The target is a hemin receptor from a Verrucomicrobiae bacterium, possibly a single domain of it: MIATELGVEPPDSEQVKLVKTCWKTLAGRRAEMVRCFYGRLFELEPSLKGSLFRDTDMEQQGKKLEDTLSFVVKGLDHFEFLVPAVGHLGQRHLEYGVKDGHYELLREALLDALRSTLGDGFGVPESGAWGATYDFLAAIMKQGPSAPARTVPGIDG

The starting design is an 86-residue minibinder: SEAEKIDKKLDKIFSELKDENISSKTIEEKVKMASSVFKPPNSEFDEKIEKLKKEGYSNKEILRRLFYEFFPYFGFYYFFFILILN

The two are predicted to dock like this:
Amino acid sequence: MIATELGVEPPDSEQVKLVKTCWKTLAGRRAEMVRCFYGRLFELEPSLKGSLFRDTDMEQQGKKLEDTLSFVVKGLDHFEFLVPAVGHLGQRHLEYGVKDGHYELLREALLDALRSTLGDGFGVPESGAWGATYDFLAAIMKQGPSAPARTVPGIDG
Amino acid sequence: SEAEKIDKKLDKIFSELKDENISSKTIEEKVKMASSVFKPPNSEFDEKIEKLKKEGYSNKEILRRLFYEFFPYFGFYYFFFILILN
């Protein structure tokens, strides 16, 4: 009910399983995937290095992203905490000047990085699961801290 | 092994967020540690804690609200350091 107010459905239980399996398979290669992500992101939009990532230590930023993704993947079983956290993260992004169009670039870079590092383990079902998860979280990030975590039945468990 | 360490730390984070019996001492310790590591004024955290206590919020609710508000300002790395390693 409230989830449809955002216009984006959360990932279903099978999609959550696929995302978790991908992330577990990436154990030991998550830093590589994150480097691929930033490489692809800056290939898609080179100006981001001089704007959103100006004066950024990219090695430290990569570790931050790796930790964030680990939190997100674990949090798919804990939407009552994940949704508010992601809403607050979205507010921080607005303060940095992140725009709606940036979320599309981030989506493409993320899926490309996962595909590149997982290879045959990243087919249509996996791409769909990560895309759905990303689209749901991005919608929460764009709405910010007022995202309705407590009123989405079945997601809070 | 590195992935397993991260996974255990995440289990601890979510366990603490769910803990119905978090003590006021634990909250104070986490606020003190966060204030000593991050650059915002200590009074911001203390004032927020006192306001929530006066409004009747439980320690559980206070921890969750601090987690959500604190989390985006200092990045996930510092948050993991404060909430997981201590």

The site is largely helical. The binder's first and fourth helices cover target Phe71 and Phe81, with salt bridges to target Lys74 on one side and contacts with target His88, Leu89 and Arg92 on the other. All structures and binding outcomes here come from computation rather than measurement. Each variant is compared with its parent sequence, the best design up to that point.

Variant 1, p.Leu10Phe with p.Pro72Ser, is predicted to weaken binding. In the parent, Leu10 lies against target Ser70, Phe71 and Lys74, while Pro72 meets target His88, Leu89 and Arg92. A phenyl ring may crowd position 10, but the variant cannot be placed reliably enough to tell.

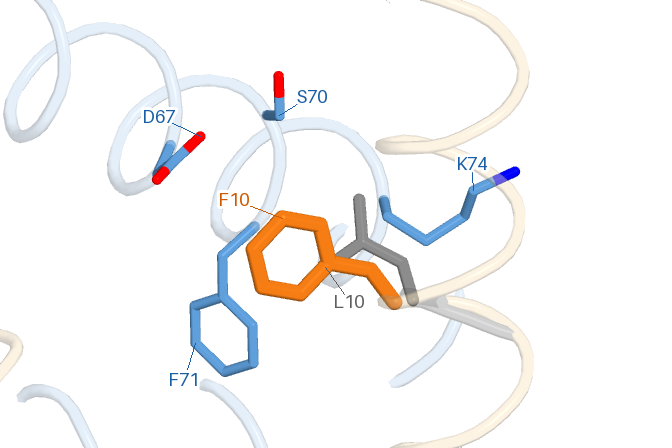
Binder p.Leu10Phe is shown beside target Ser70, Phe71 and Lys74, with the old side chain gray, the new one orange and target residues blue. Here and below, any dashes link polar atoms that lie close in one sampled model; the text follows the consensus of the predictions, so the two can differ.

Variant 2 combines p.Phe14Gln, p.Phe76Gln and p.Phe80Arg, and predicted affinity falls sharply. Of the three parent residues, only Phe14 has steady partners: target Phe71, Lys74, Gly75, His78 and Phe81. Polar glutamine probably suits this aromatic patch poorly, although the other mutations may contribute.

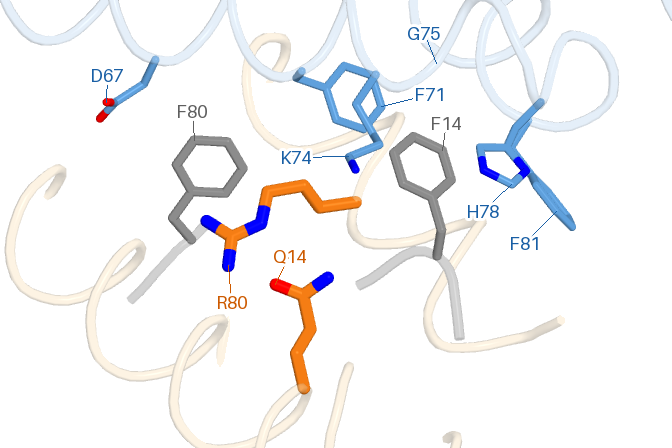
Binder p.Phe14Gln and p.Phe80Arg are overlaid on the parent pose, with target Asp67, Phe71, His78 and Phe81.

Variant 3, carrying p.Phe67Val and p.Tyr77Phe, is expected to be a much weaker binder. The parent's Phe67 rests on target Phe71, whereas its Tyr77 has no lasting contact. Valine, short and β-branched, may both fall short of that ring and strain the binder helix.

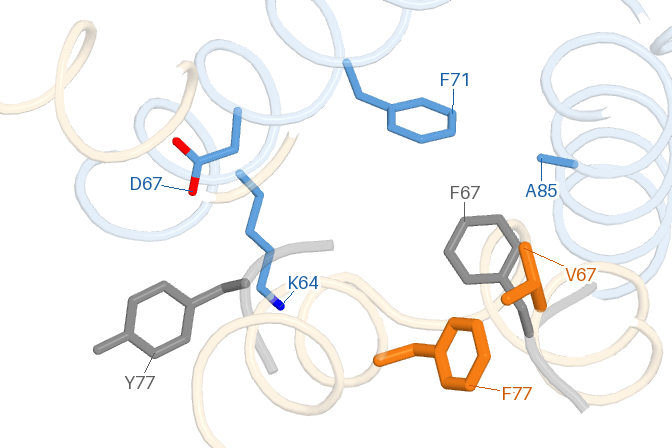
Binder p.Phe67Val and p.Tyr77Phe are overlaid on the parent pose, with target Lys64, Asp67, Phe71 and Ala85.

With p.Phe14Val and p.Lys18Tyr in variant 4, predicted binding is far weaker. The binder gives up the Phe14 ring along with Lys18, which hydrogen-bonds to target His78 and touches target Phe81. No dependable pose emerges, plausibly because both changes disturb the same patch.

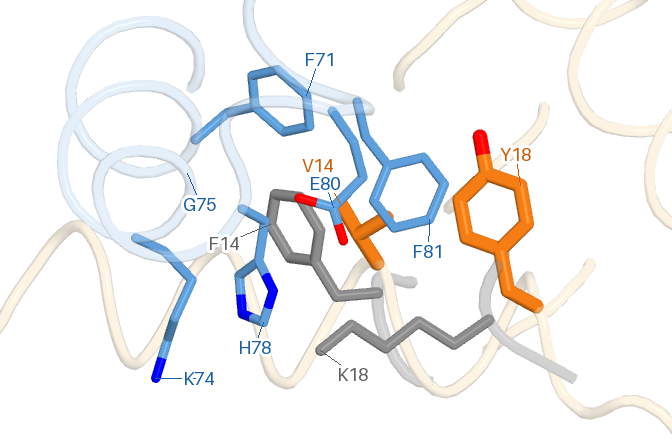
Binder p.Phe14Val and p.Lys18Tyr appear on the parent pose beside target Phe71, His78 and Phe81.

Variant 5, p.Lys18Arg with p.Arg64Leu, leaves predicted affinity essentially unchanged. Binder Arg18 keeps the hydrogen bond to target His78 and adds a salt bridge to target Glu80, and both new residues still touch target Phe81. As the binder shifts, its Phe76 reaches target Asp67 and Phe71, but its Tyr68 leaves target Phe81. Gains and losses may cancel, and the parent sequence is retained.

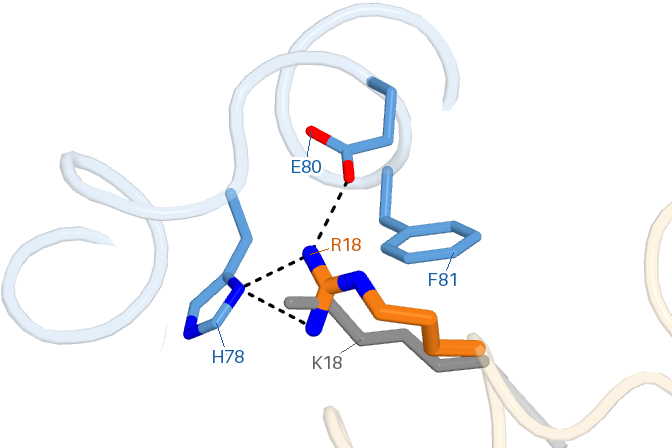
Binder p.Lys18Arg is shown with target His78, Glu80 and Phe81.

Variant 6 pairs p.Asp7Trp with p.Phe14Ser and is predicted to destabilize the complex greatly. Tryptophan cannot reproduce the salt bridge from binder Asp7 to target Lys74, and serine is probably too small and polar to cover the aromatic patch. Either loss could be responsible.

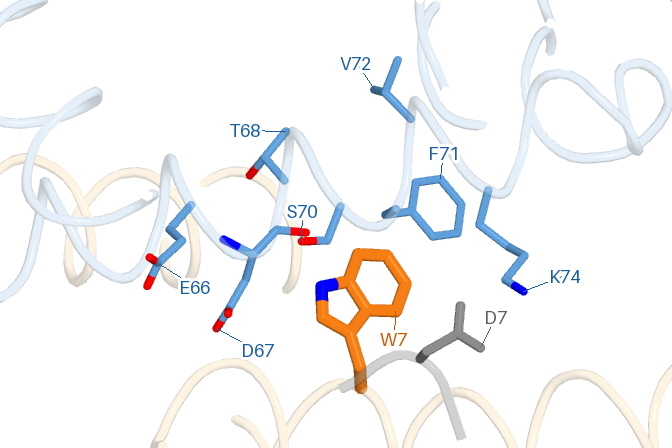
Binder p.Asp7Trp is overlaid on the parent pose near target Asp67, Ser70 and Lys74.

In variant 7, p.Thr26Glu, p.Pro40Lys and p.Phe67Leu make predicted binding much weaker. Binder Thr26 and Pro40 occupy loops without steady target contact, and leucine keeps a nonpolar group at the position facing target Phe71. The contacts do not explain so large a loss, though removing proline might loosen its loop.

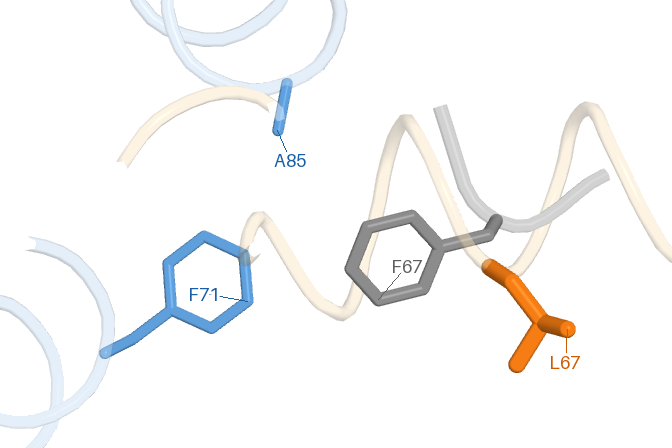
Binder p.Phe67Leu appears on the parent pose with target Phe71 and Ala85.

Variant 8 carries p.Phe14Ser, p.Arg64Ile and p.Phe67Leu, and predicted affinity falls steeply. All three parent residues touch target Phe71, Phe81 or both. Losing the broad packing of binder Phe14 is a likely cause, but it is not isolated here.

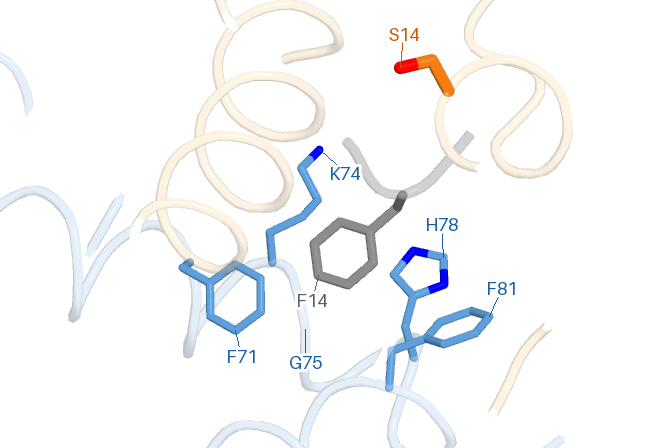
Binder p.Phe14Ser is overlaid on the parent pose among target Phe71, Lys74, His78 and Phe81.

Variant 9 combines p.Pro72Ser, p.Tyr78Ser and p.Ile82Pro and is predicted to strengthen binding. Like the proline, binder Ser72 touches target His88 and hydrogen-bonds to target Arg92, though it loses target Leu89. The pose shifts, bringing binder Phe71 against target Thr68. Binder positions 78 and 82 lack steady contacts before and after. Moving a proline along the fourth helix may let it seat differently, but no single mutation can be credited. This variant becomes the parent sequence.

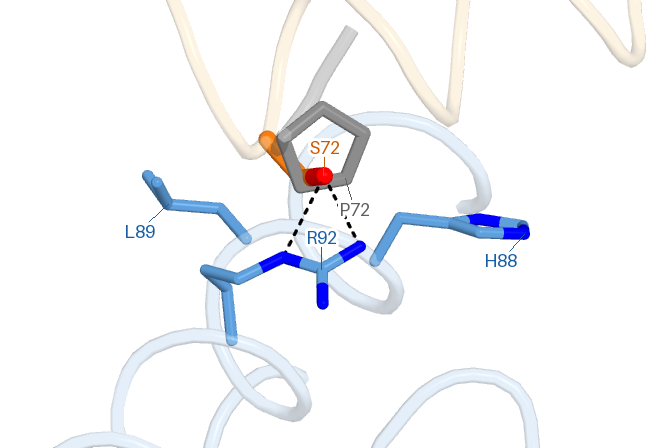
Binder p.Pro72Ser is shown with target His88, Leu89 and Arg92.

Variant 10, with p.Glu61Gln, p.Phe67Val and p.Glu69Gln, is expected to be a far weaker binder. In the parent, Glu61 has no steady partner and Glu69 only grazes target Arg92. Valine again replaces a ring lying on target Phe71, suggesting a poor fit, although removing two negative charges may also matter.

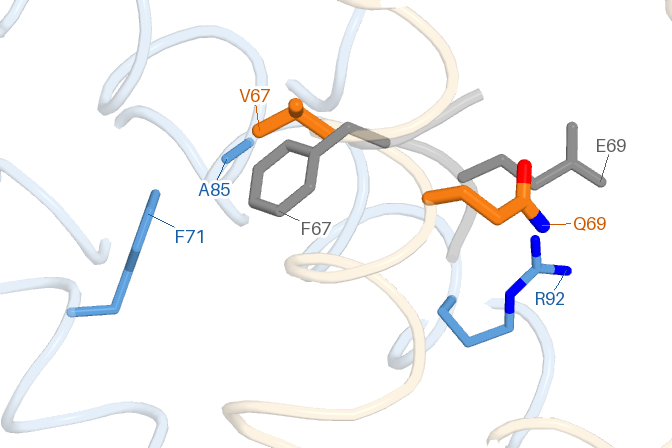
Binder p.Phe67Val and p.Glu69Gln appear on the parent pose with target Phe71, Ala85 and Arg92.

Variant 11, p.Ala3Gly with p.Leu85Asn, is predicted to destabilize the complex severely. Binder Ala3 sits against target Ala27, while binder Leu85 makes no persistent contact. Glycine removes a methyl group and may fray the first helix, but without a reliable pose the cause stays uncertain.

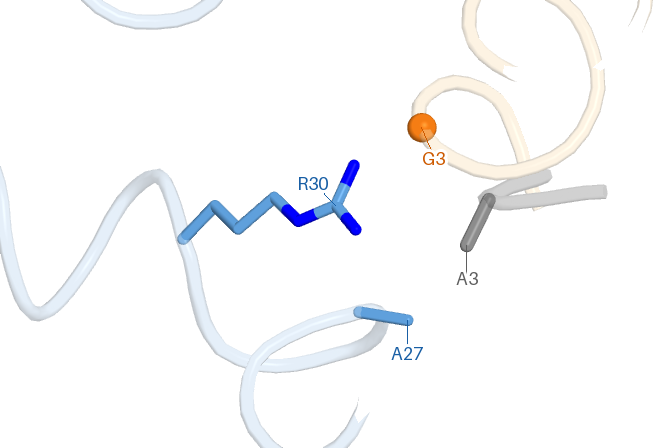
Binder p.Ala3Gly is shown with target Ala27 and Arg30.

For variant 12, p.Phe14Leu with p.Arg64Tyr, predicted binding is much weaker. Both parent residues contact target Phe81. Leucine is nonpolar but lacks a flat aromatic face, so shape may matter at position 14; tyrosine could also crowd position 64.

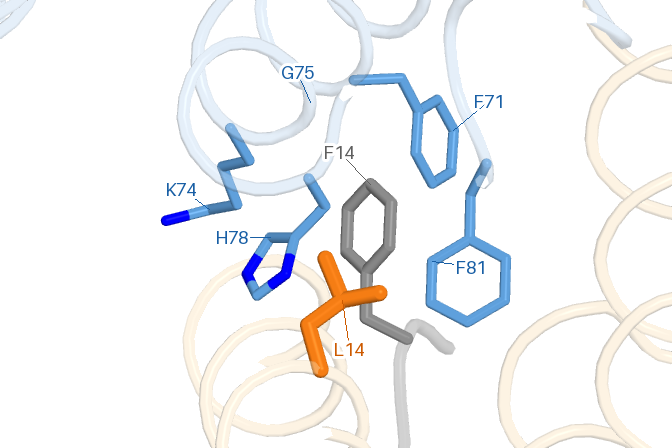
Binder p.Phe14Leu is shown among target Phe71, Lys74, Gly75, His78 and Phe81.

Variant 13 introduces p.Leu10Ile, p.Phe76Asn and p.Tyr77Glu, and predicted affinity falls a long way. In this parent, Phe76 and Tyr77 both lie against target Asp67, which a glutamate could repel. Isoleucine may also fit less well than leucine against target Ser70, Phe71 and Lys74.

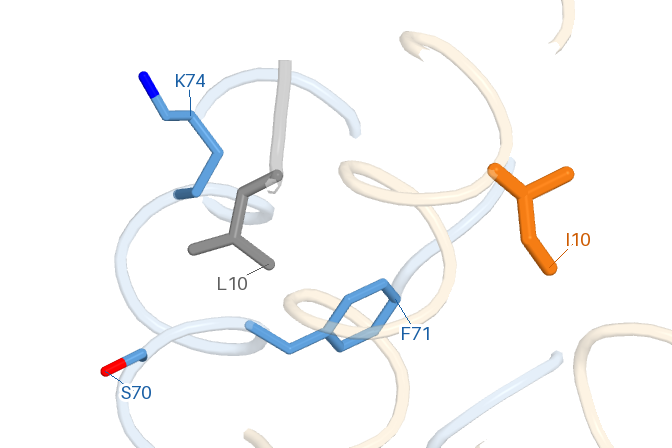
Binder p.Leu10Ile is overlaid on the parent pose beside target Ser70, Phe71 and Lys74.

Variant 14, p.Ala3Asp with p.Tyr73Gln, is predicted to weaken binding. In a shifted pose, binder Asp3 keeps target Ala27, reaches target Arg30 and hydrogen-bonds to the backbone of target Gly28, but it also approaches target Glu66. Binder Gln73 touches target Arg92 without the tyrosine's hydrogen bond. Charge repulsion and the lost bond may outweigh the added contacts.

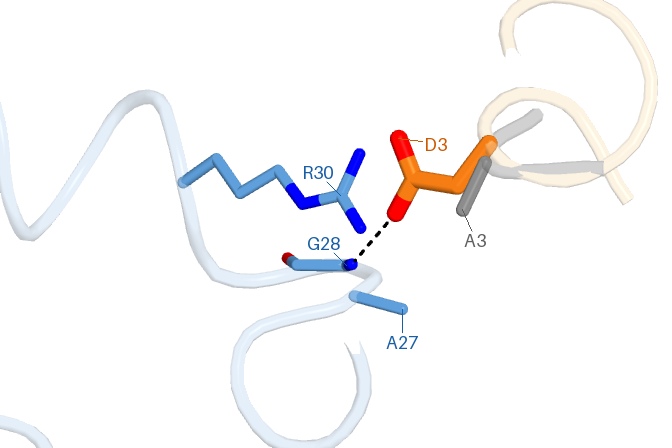
Binder p.Ala3Asp is shown with target Ala27, Gly28 and Arg30.

Variant 15 introduces p.Gly75Ala and p.Ile84Val, and predicted affinity rises sharply. Neither position had a steady partner, but binder Ala75 now meets target Thr68 and Leu89, and binder Val84 meets target Tyr96 and Val98. Binder Asp11, Phe38 and Ser72 gain packing against target Lys74, Phe71 and Leu89, respectively, while binder Tyr73 loses its hydrogen bond to target Arg92. Alanine plausibly fills a small gap and steadies the helix, and the shorter valine may settle more easily. Both mutations are carried forward.

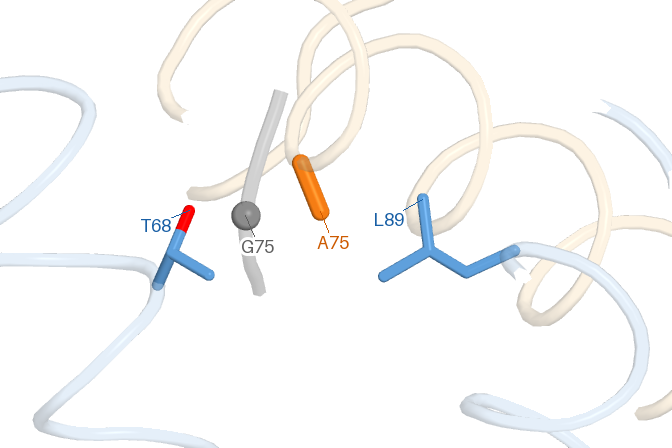
Binder p.Gly75Ala is shown with target Thr68 and Leu89, the old binder overlaid on the new pose.

Variant 16, p.Phe67Leu with p.Phe74Gln, is predicted to stabilize the complex. Binder Leu67 keeps the contact with target Phe71, so a ring is dispensable in this background. Binder Phe74 lay against target Lys64 and Asp67; the glutamine still touches the lysine and hydrogen-bonds to its backbone and to target Thr68, probably suiting this polar surface better. Binder Ser78 loses its own bond to that threonine, while binder Phe71 gains target Val72 and Val86. Both mutations are kept.

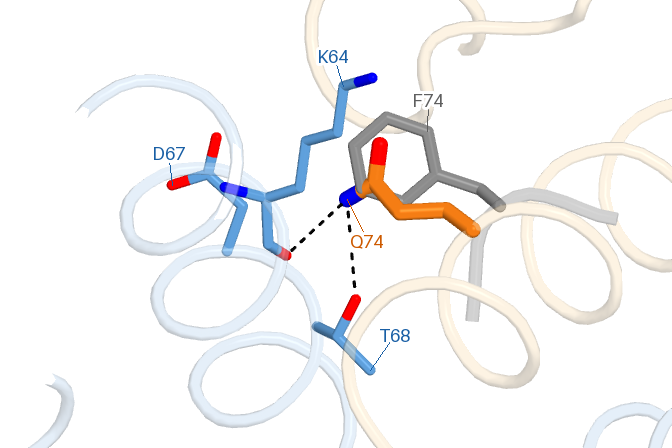
Binder p.Phe74Gln is shown with target Lys64, Asp67 and Thr68.

Variant 16 is the best design overall, with a confidently modelled interface and far stronger predicted binding than the start: SEAEKIDKKLDKIFSELKDENISSKTIEEKVKMASSVFKPPNSEFDEKIEKLKKEGYSNKEILRRLLYEFFSYQAFYSFFFPLVLN

It carries p.Phe67Leu, p.Pro72Ser, p.Phe74Gln, p.Gly75Ala, p.Tyr78Ser, p.Ile82Pro and p.Ile84Val.

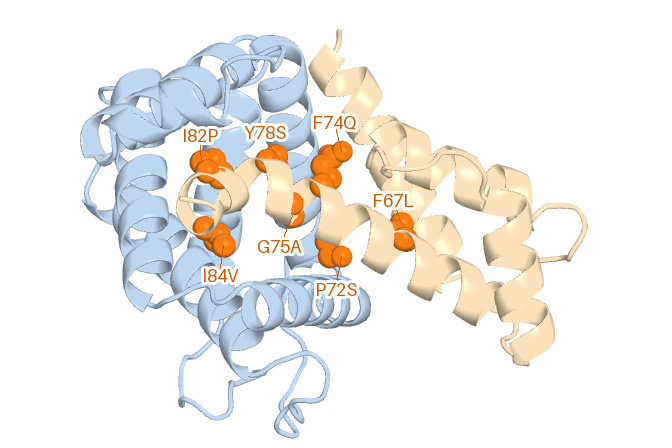
The final complex shows the target in pale blue, the binder in pale orange and side chains that differ from the start as orange spheres.

The predictions favor a binder that covers target Phe71 and Phe81 with nonpolar side chains. On the binder's first helix, this means Phe14 and Leu10, supported by a small Ala3 and by acidic residues at 7 and 11 that pair with target Lys74. On its fourth helix, they favor leucine or phenylalanine at 67, aromatic packing from 68 and 71, small residues at 72 and 75, and a hydrogen-bonding side chain at 74. In the final model, binder Phe76, Phe79, Phe80, Pro82, Leu83 and Val84 extend the interface over a largely hydrophobic surface that includes target Phe37, Leu41, Tyr96 and Leu106.

The predictions disfavor replacing binder Phe14, placing valine at 67 or glycine at 3, and bringing acidic side chains near target Glu66 or Asp67. Each of these changes comes with other mutations, so the individual preferences remain inferences.